User: A phenylalanine sits amid charged helical residues on the BRCT domain of human DNA nucleotidylexotransferase. How does this nanobody meet it?

Target: PQDIKFQDLVVFILEKKMGTTRRAFLMELARRKGFRVENELSDSVTHIVAENNSGSDVLEWLQAQKVQVSSQPELLDVSWLIECIRAGKPVEMTGKHQ

Starting nanobody: QVQLQESGGGLVQAGGSLRLSCTTSGRINDDYVISWFRQAPGEEREFVGAIFYSGSSTYYADSVKGRFTISRDNAKNTFYLQMNSLKTEDTAVYYCAANEDYYDVFRGERAYWGQGTQVTVSS

Modelled complex:
Amino acid sequence: PQDIKFQDLVVFILEKKMGTTRRAFLMELARRKGFRVENELSDSVTHIVAENNSGSDVLEWLQAQKVQVSSQPELLDVSWLIECIRAGKPVEMTGKHQ
Amino acid sequence: QVQLQESGGGLVQAGGSLRLSCTTSGRINDDYVISWFRQAPGEEREFVGAIFYSGSSTYYADSVKGRFTISRDNAKNTFYLQMNSLKTEDTAVYYCAANEDYYDVFRGERAYWGQGTQVTVSS
């Protein structure tokens, strides 16, 4: 079984405009690197990762969901996750990831 | 440092089946992903599916889901693409590829490539 190395980071990957297969692959890859990746949006999510979505698109999608995410998760481009996977650890968020 | 060789291509009727093989050698390890791509004349190379070198998780493009299956034989360092219910639009040169899992597998980023094997599906 995969051990979670970064308990404080709870990642959710948005399927919209990414597609099911790429999402599933990235989830598996991140889990292999020790990240906690949720299948479903939940109030524990700290990071929402999206591809080909503007920040306002992600906010609109989030507000339409039935689940309240009280932590105000970070909204990030997939490039942040890819850099994390490449580093094997969480990397600092910068403007290019947002 | 990683070598791949495809085999098993040929001519097959629509609705038929064909199994491709990808034999791997060289410095390949648990950080690699083995994938299949295809390229029809005049088109860009297209992702077909992938399997992690370590494990059994498989991933497929929507166009082939339910018809194609990737598997492996570790004793022979060989990965297979089983193609069922073949359609004429599956006609292409099929390539296997290997790249480290932290590159963009879906784009074949920094992948090692085989030479390709032709699959022709006739109506």

Model: That is the target's Phe25, surrounded by the binder's Val33, Phe52, Tyr59, Val105 and Phe106. Numbering is sequential along each chain, with no antibody scheme. All structures and binding effects here come from computation, not measurement. Each trial edits the template, the best binder so far.

User: Binder Ser57 grazes target Glu28, Asp101 lies against target Leu29 and salt-bridges Lys33, and Tyr102 rests on target Ile85 and Arg86. What about serine 57 to threonine, aspartate 101 to serine and tyrosine 102 to serine?

Model: Predicted binding is essentially unchanged, so the template stays. Thr57 has no stable partner, and both serines only brush the target. The contacts do not explain why losing the salt bridge costs so little.

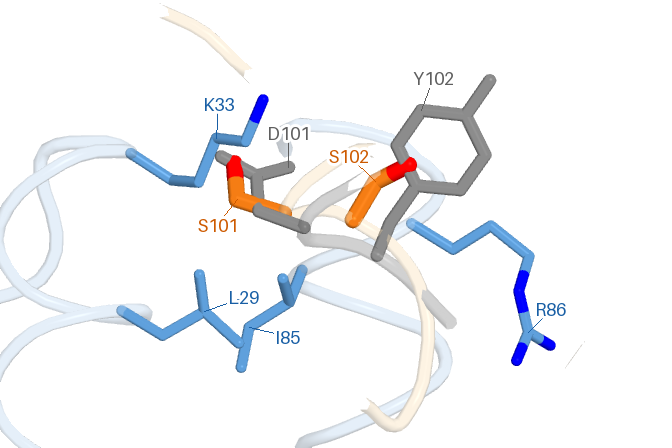
Aspartate 101 to serine and tyrosine 102 to serine, with old side chains gray, new ones orange, and target Leu29, Lys33, Ile85 and Arg86 blue. In every panel, a dashed line is a polar contact in that particular model; the text goes by what most predictions agree on, which may be fewer bonds.

User: And phenylalanine 106 to leucine? The ring touches target Thr21, Arg22 and Phe25.

Model: The edit is predicted to be neutral and is not kept. Leucine reaches only Thr21, but new contacts, including a salt bridge from binder Glu100 to target Arg86, may compensate.

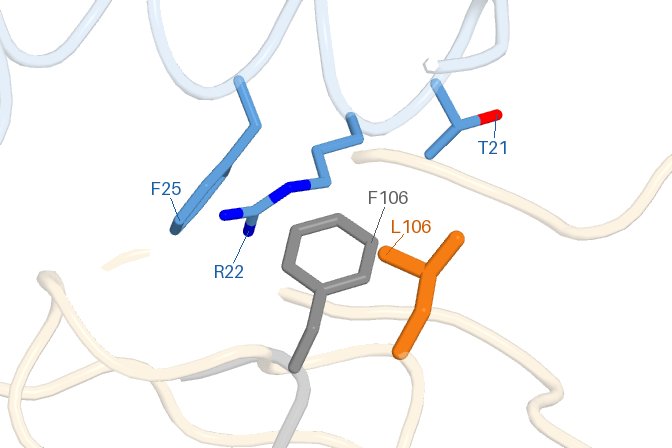
Phenylalanine 106 to leucine, beside target Thr21, Arg22 and Phe25.

User: What of aspartate 101 to valine with valine 105 to tyrosine? The aspartate meets target Leu29 and Lys33, and Val105 meets target Phe25.

Model: The pair ranks far worse, and no reliable binding arrangement emerges. Lost charge pairing or crowding near Phe25 could be responsible.

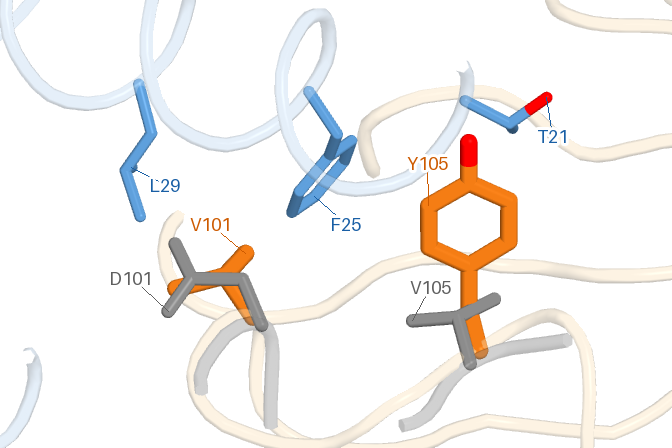
Aspartate 101 to valine and valine 105 to tyrosine, with the old binder overlaid on the new pose near target Thr21, Phe25 and Leu29.

User: Take valine 33 to isoleucine, aspartate 101 to glutamate and aspartate 104 to asparagine. On the target, Val33 touches Phe25, while the aspartates pair with Lys33 and Arg22, respectively.

Model: Predicted binding is greatly improved, and this becomes the template. Ile33 and Glu101 keep their predecessors' partners, Asn104 lies against target Arg22 with a hydrogen bond, and binder Ser57 gains a hydrogen bond to target Glu28. Slightly larger side chains or the neutral amide may fit better, but this trial cannot separate them.

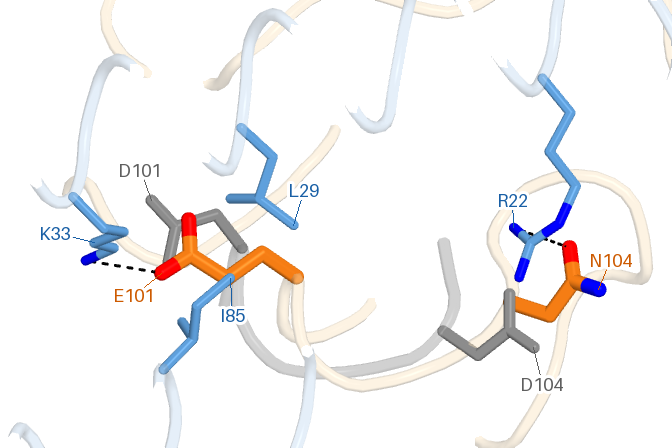
Aspartate 101 to glutamate and aspartate 104 to asparagine, with target Arg22, Leu29, Lys33 and Ile85.

User: How does tyrosine 102 to methionine fare, replacing the ring against target Ile85 and Arg86?

Model: It ranks far lower, and the binder cannot be placed with confidence. Perhaps this partly polar patch favors a hydroxyl group, which methionine lacks.

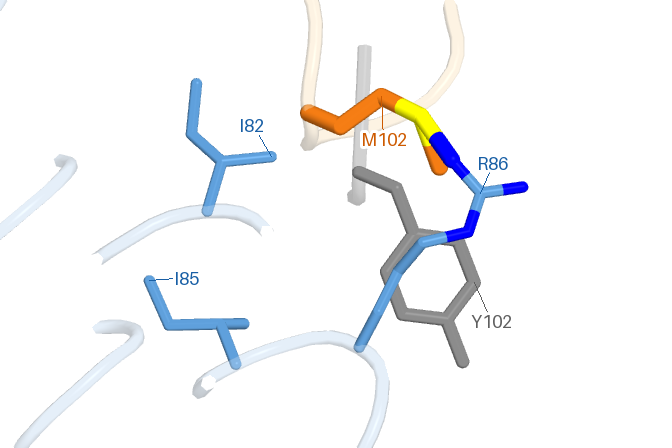
Tyrosine 102 to methionine, near target Ile82, Ile85 and Arg86.

User: Consider glutamate 101 to serine, tyrosine 102 to aspartate and tyrosine 103 to tryptophan. On the target, Glu101 contacts Leu29 and Lys33, Tyr102 covers Ile85 and Arg86, and Tyr103 skims Arg86.

Model: Together they are predicted to be strongly deleterious, leaving the pose uncertain. A charge beside the target's nonpolar Ile85 may be costly, though any of the edits could contribute.

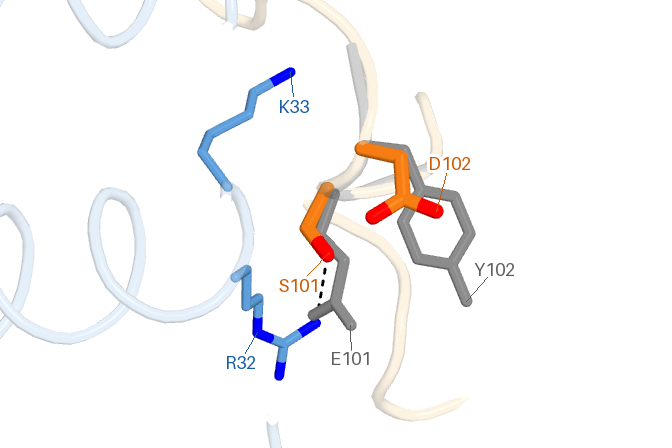
Glutamate 101 to serine and tyrosine 102 to aspartate, with the old binder overlaid on the new pose near target Arg32 and Lys33.

User: What about isoleucine 33 to valine with serine 56 to threonine? Ile33 touches target Phe25, and Ser56 hydrogen-bonds to target Arg32.

Model: The design ranks about the same, so neither is kept. Valine still reaches Phe25, while Thr56 makes no lasting contact. A regained backbone hydrogen bond between binder Ser54 and target Arg32 may offset that.

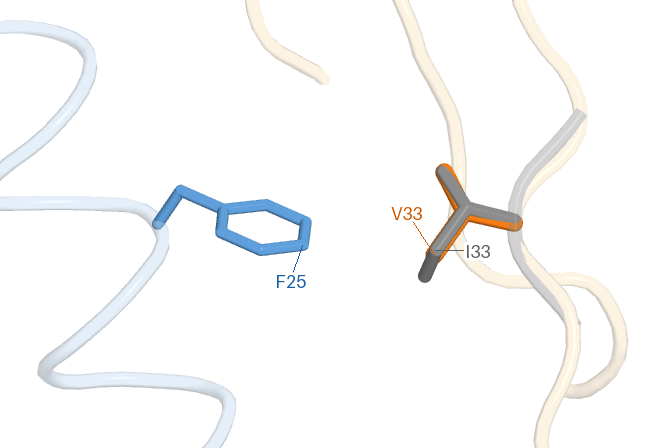
Isoleucine 33 to valine, beside target Phe25.

User: Binder Ala111, in CDR3, has no regular contact with the target. What does alanine 111 to leucine do?

Model: It ranks better and joins the template. Leucine has no steady partner either. Binder Tyr102 gains target Ile82, while binder Val105 leaves target Phe25 and binder Asn104 loses its hydrogen bond. The benefit may be indirect, through loop shape; the contacts do not settle it.

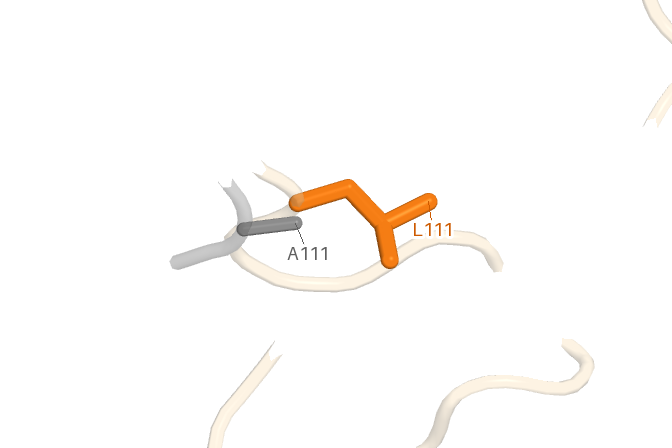
Alanine 111 to leucine, with no target residue close enough to draw.

User: And isoleucine 33 to valine with asparagine 104 to aspartate? They currently rest on target Phe25 and Arg22, respectively.

Model: That design is far inferior by the score. Valine keeps Phe25 and aspartate salt-bridges Arg22, but binder Asp31 loses its bridge to target Lys33. Since valine is tolerated in the earlier pairing, aspartate is the likelier cause, possibly through repulsion from the target's nearby Glu51.

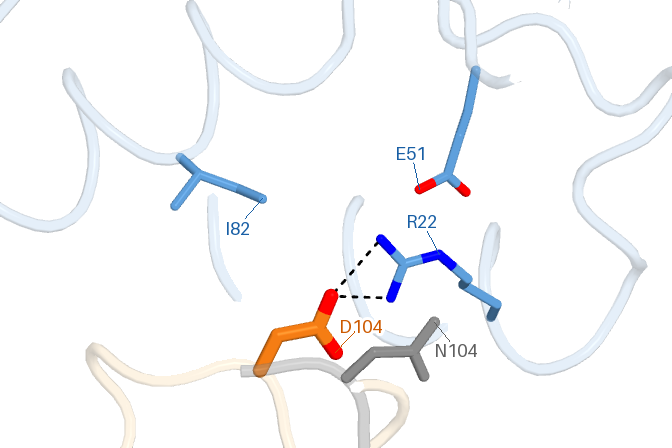
Asparagine 104 to aspartate, with target Arg22, Glu51 and Ile82.

User: Suppose isoleucine 33 to leucine, tyrosine 59 to glycine and phenylalanine 106 to isoleucine. All the old residues touch target Phe25; Tyr59 also meets target Thr21 and Ala24, and Phe106 meets target Thr21 and Arg22.

Model: Predicted binding is sharply reduced, with no dependable pose. Removing both rings probably opens the nonpolar enclosure around Phe25, although no single edit can be blamed.

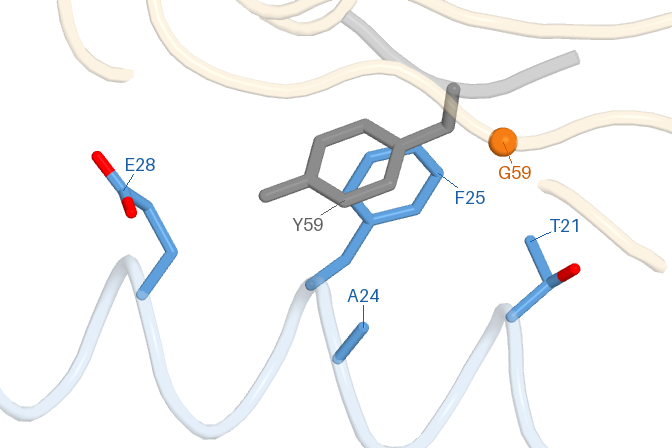
Tyrosine 59 to glycine, near target Thr21, Ala24, Phe25 and Glu28.

User: Binder Ser57 sits against target Glu28 and hydrogen-bonds to it. What happens with serine 57 to lysine?

Model: It ranks far worse, and the binder's placement becomes unclear. Despite its complementary charge, lysine may be too long for a space that suits serine.

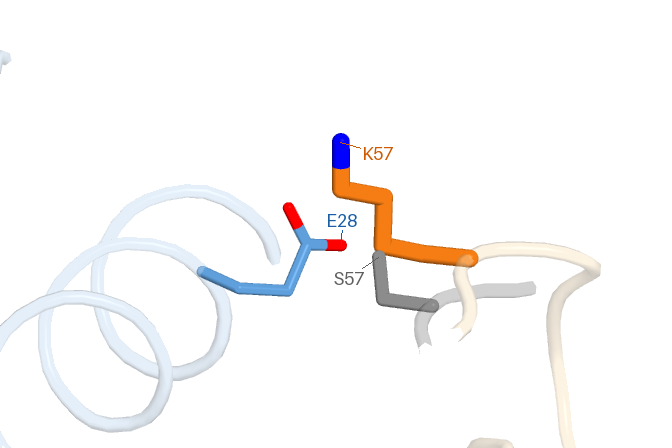
Serine 57 to lysine, beside target Glu28.

User: How about serine 56 to threonine with tyrosine 102 to threonine? The serine hydrogen-bonds to target Arg32, and the tyrosine covers target Ile82, Ile85 and Arg86.

Model: The pair ranks slightly higher, and both edits carry forward. Thr56 holds the Arg32 bond, while Thr102 retains the packing and adds a hydrogen bond to Arg86. Its methyl and hydroxyl may suit that mixed patch, though its share of the gain is not isolated.

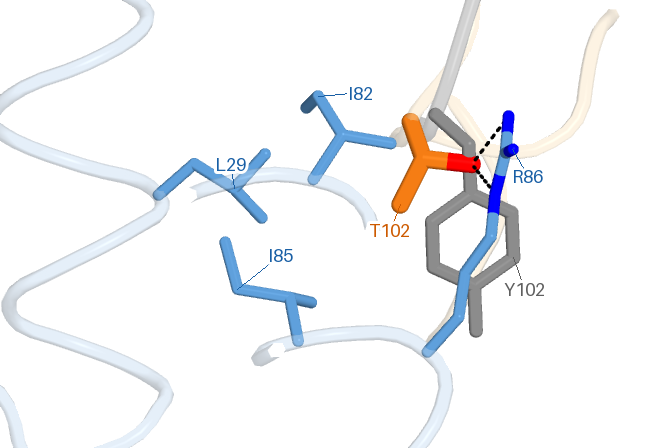
Tyrosine 102 to threonine, with target Leu29, Ile82, Ile85 and Arg86.

User: What of threonine 56 to glutamine, at that hydrogen bond to target Arg32?

Model: It is predicted to be neutral, and threonine stays. Glutamine only grazes Arg32, suggesting that this bond contributes little.

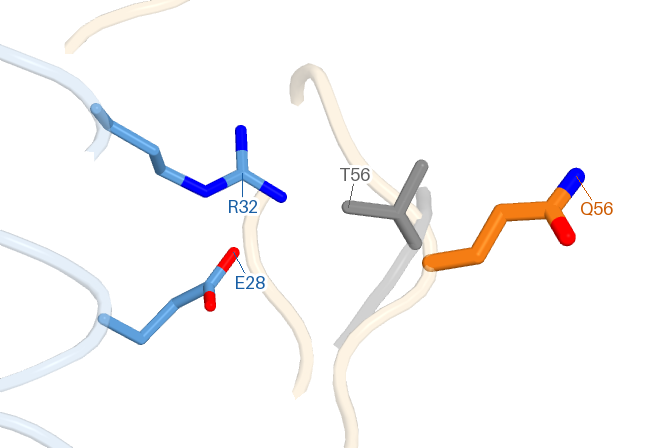
Threonine 56 to glutamine, near target Glu28 and Arg32.

User: And tyrosine 103 to arginine with asparagine 104 to aspartate? The tyrosine skims target Arg86, and the asparagine lies against target Arg22.

Model: This ranks far lower and yields no trustworthy pose. Asp104 again accompanies a large drop, but the new arginine could also repel Arg86.

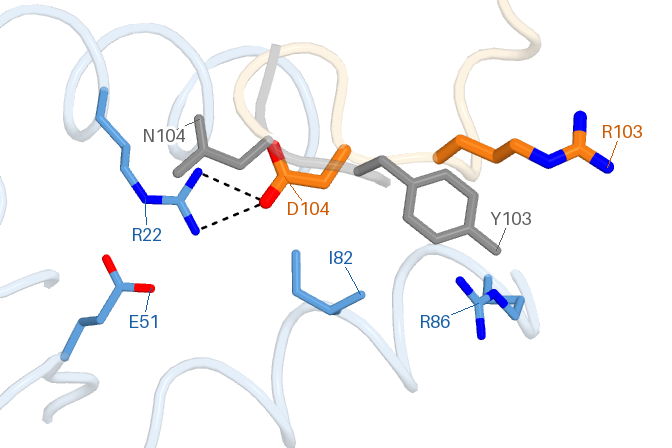
Tyrosine 103 to arginine and asparagine 104 to aspartate, with target Arg22, Glu51, Ile82 and Arg86.

User: Binder Phe52 spans target Phe25, Glu28, Leu29 and Arg32, while Phe106 covers target Thr21, Arg22 and Phe25. What about phenylalanine 52 to tryptophan with phenylalanine 106 to aspartate?

Model: Predicted binding is greatly reduced. Tryptophan keeps the same partners, but aspartate leaves Phe25 and scarcely reaches Thr21 and Arg22. Binder Ser54, Thr56 and Ser57 also lose their hydrogen bonds to the target. The larger ring may displace CDR2, and the carboxylate probably cannot replace nonpolar packing.

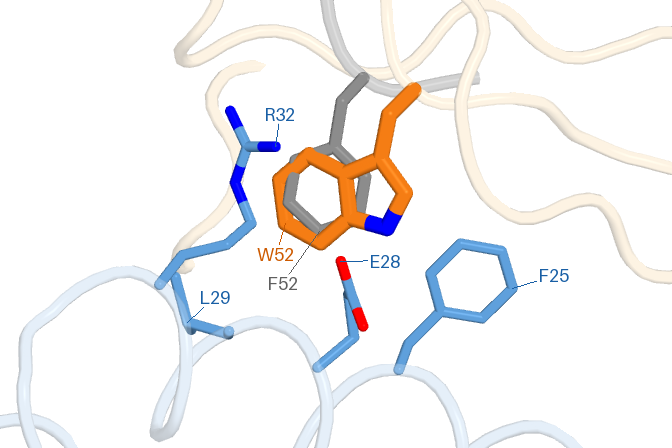
Phenylalanine 52 to tryptophan, beside target Phe25, Glu28, Leu29 and Arg32.

User: Which design ranks highest overall?

Model: The one carrying Ile33, Thr56, Glu101, Thr102, Asn104 and Leu111. It ranks far better than the start, with a confidently predicted interface.

Final nanobody: QVQLQESGGGLVQAGGSLRLSCTTSGRINDDYIISWFRQAPGEEREFVGAIFYSGTSTYYADSVKGRFTISRDNAKNTFYLQMNSLKTEDTAVYYCAANEETYNVFRGERLYWGQGTQVTVSS

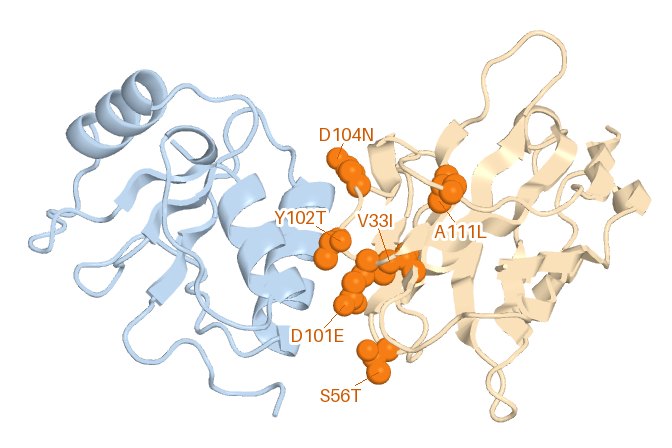
The final complex, with the target pale blue, the binder pale orange and side chains that differ from the start as orange spheres.

User: What does this target want from a binder?

Model: The predictions favor a nonpolar enclosure for target Phe25, built from binder Ile33, Phe52, Tyr59 and Phe106, with leucine tolerated at 106. Around it, they favor acidic binder residues at 31 and 101 for target Lys33, and small hydroxyl side chains at 54, 56 and 57 for target Arg32 and Glu28, though 56 is permissive.

In CDR3, threonine or tyrosine at 102 suits target Ile82, Ile85 and Arg86, neutral asparagine at 104 appears to suit target Arg22, and leucine at 111 helps without steady contact.

The predictions disfavor lysine at binder position 57 and methionine at 102. With less certainty, because the edits come in combination, they also disfavor aspartate at 102, 104 or 106, tyrosine at 105, and stripping away the rings around target Phe25.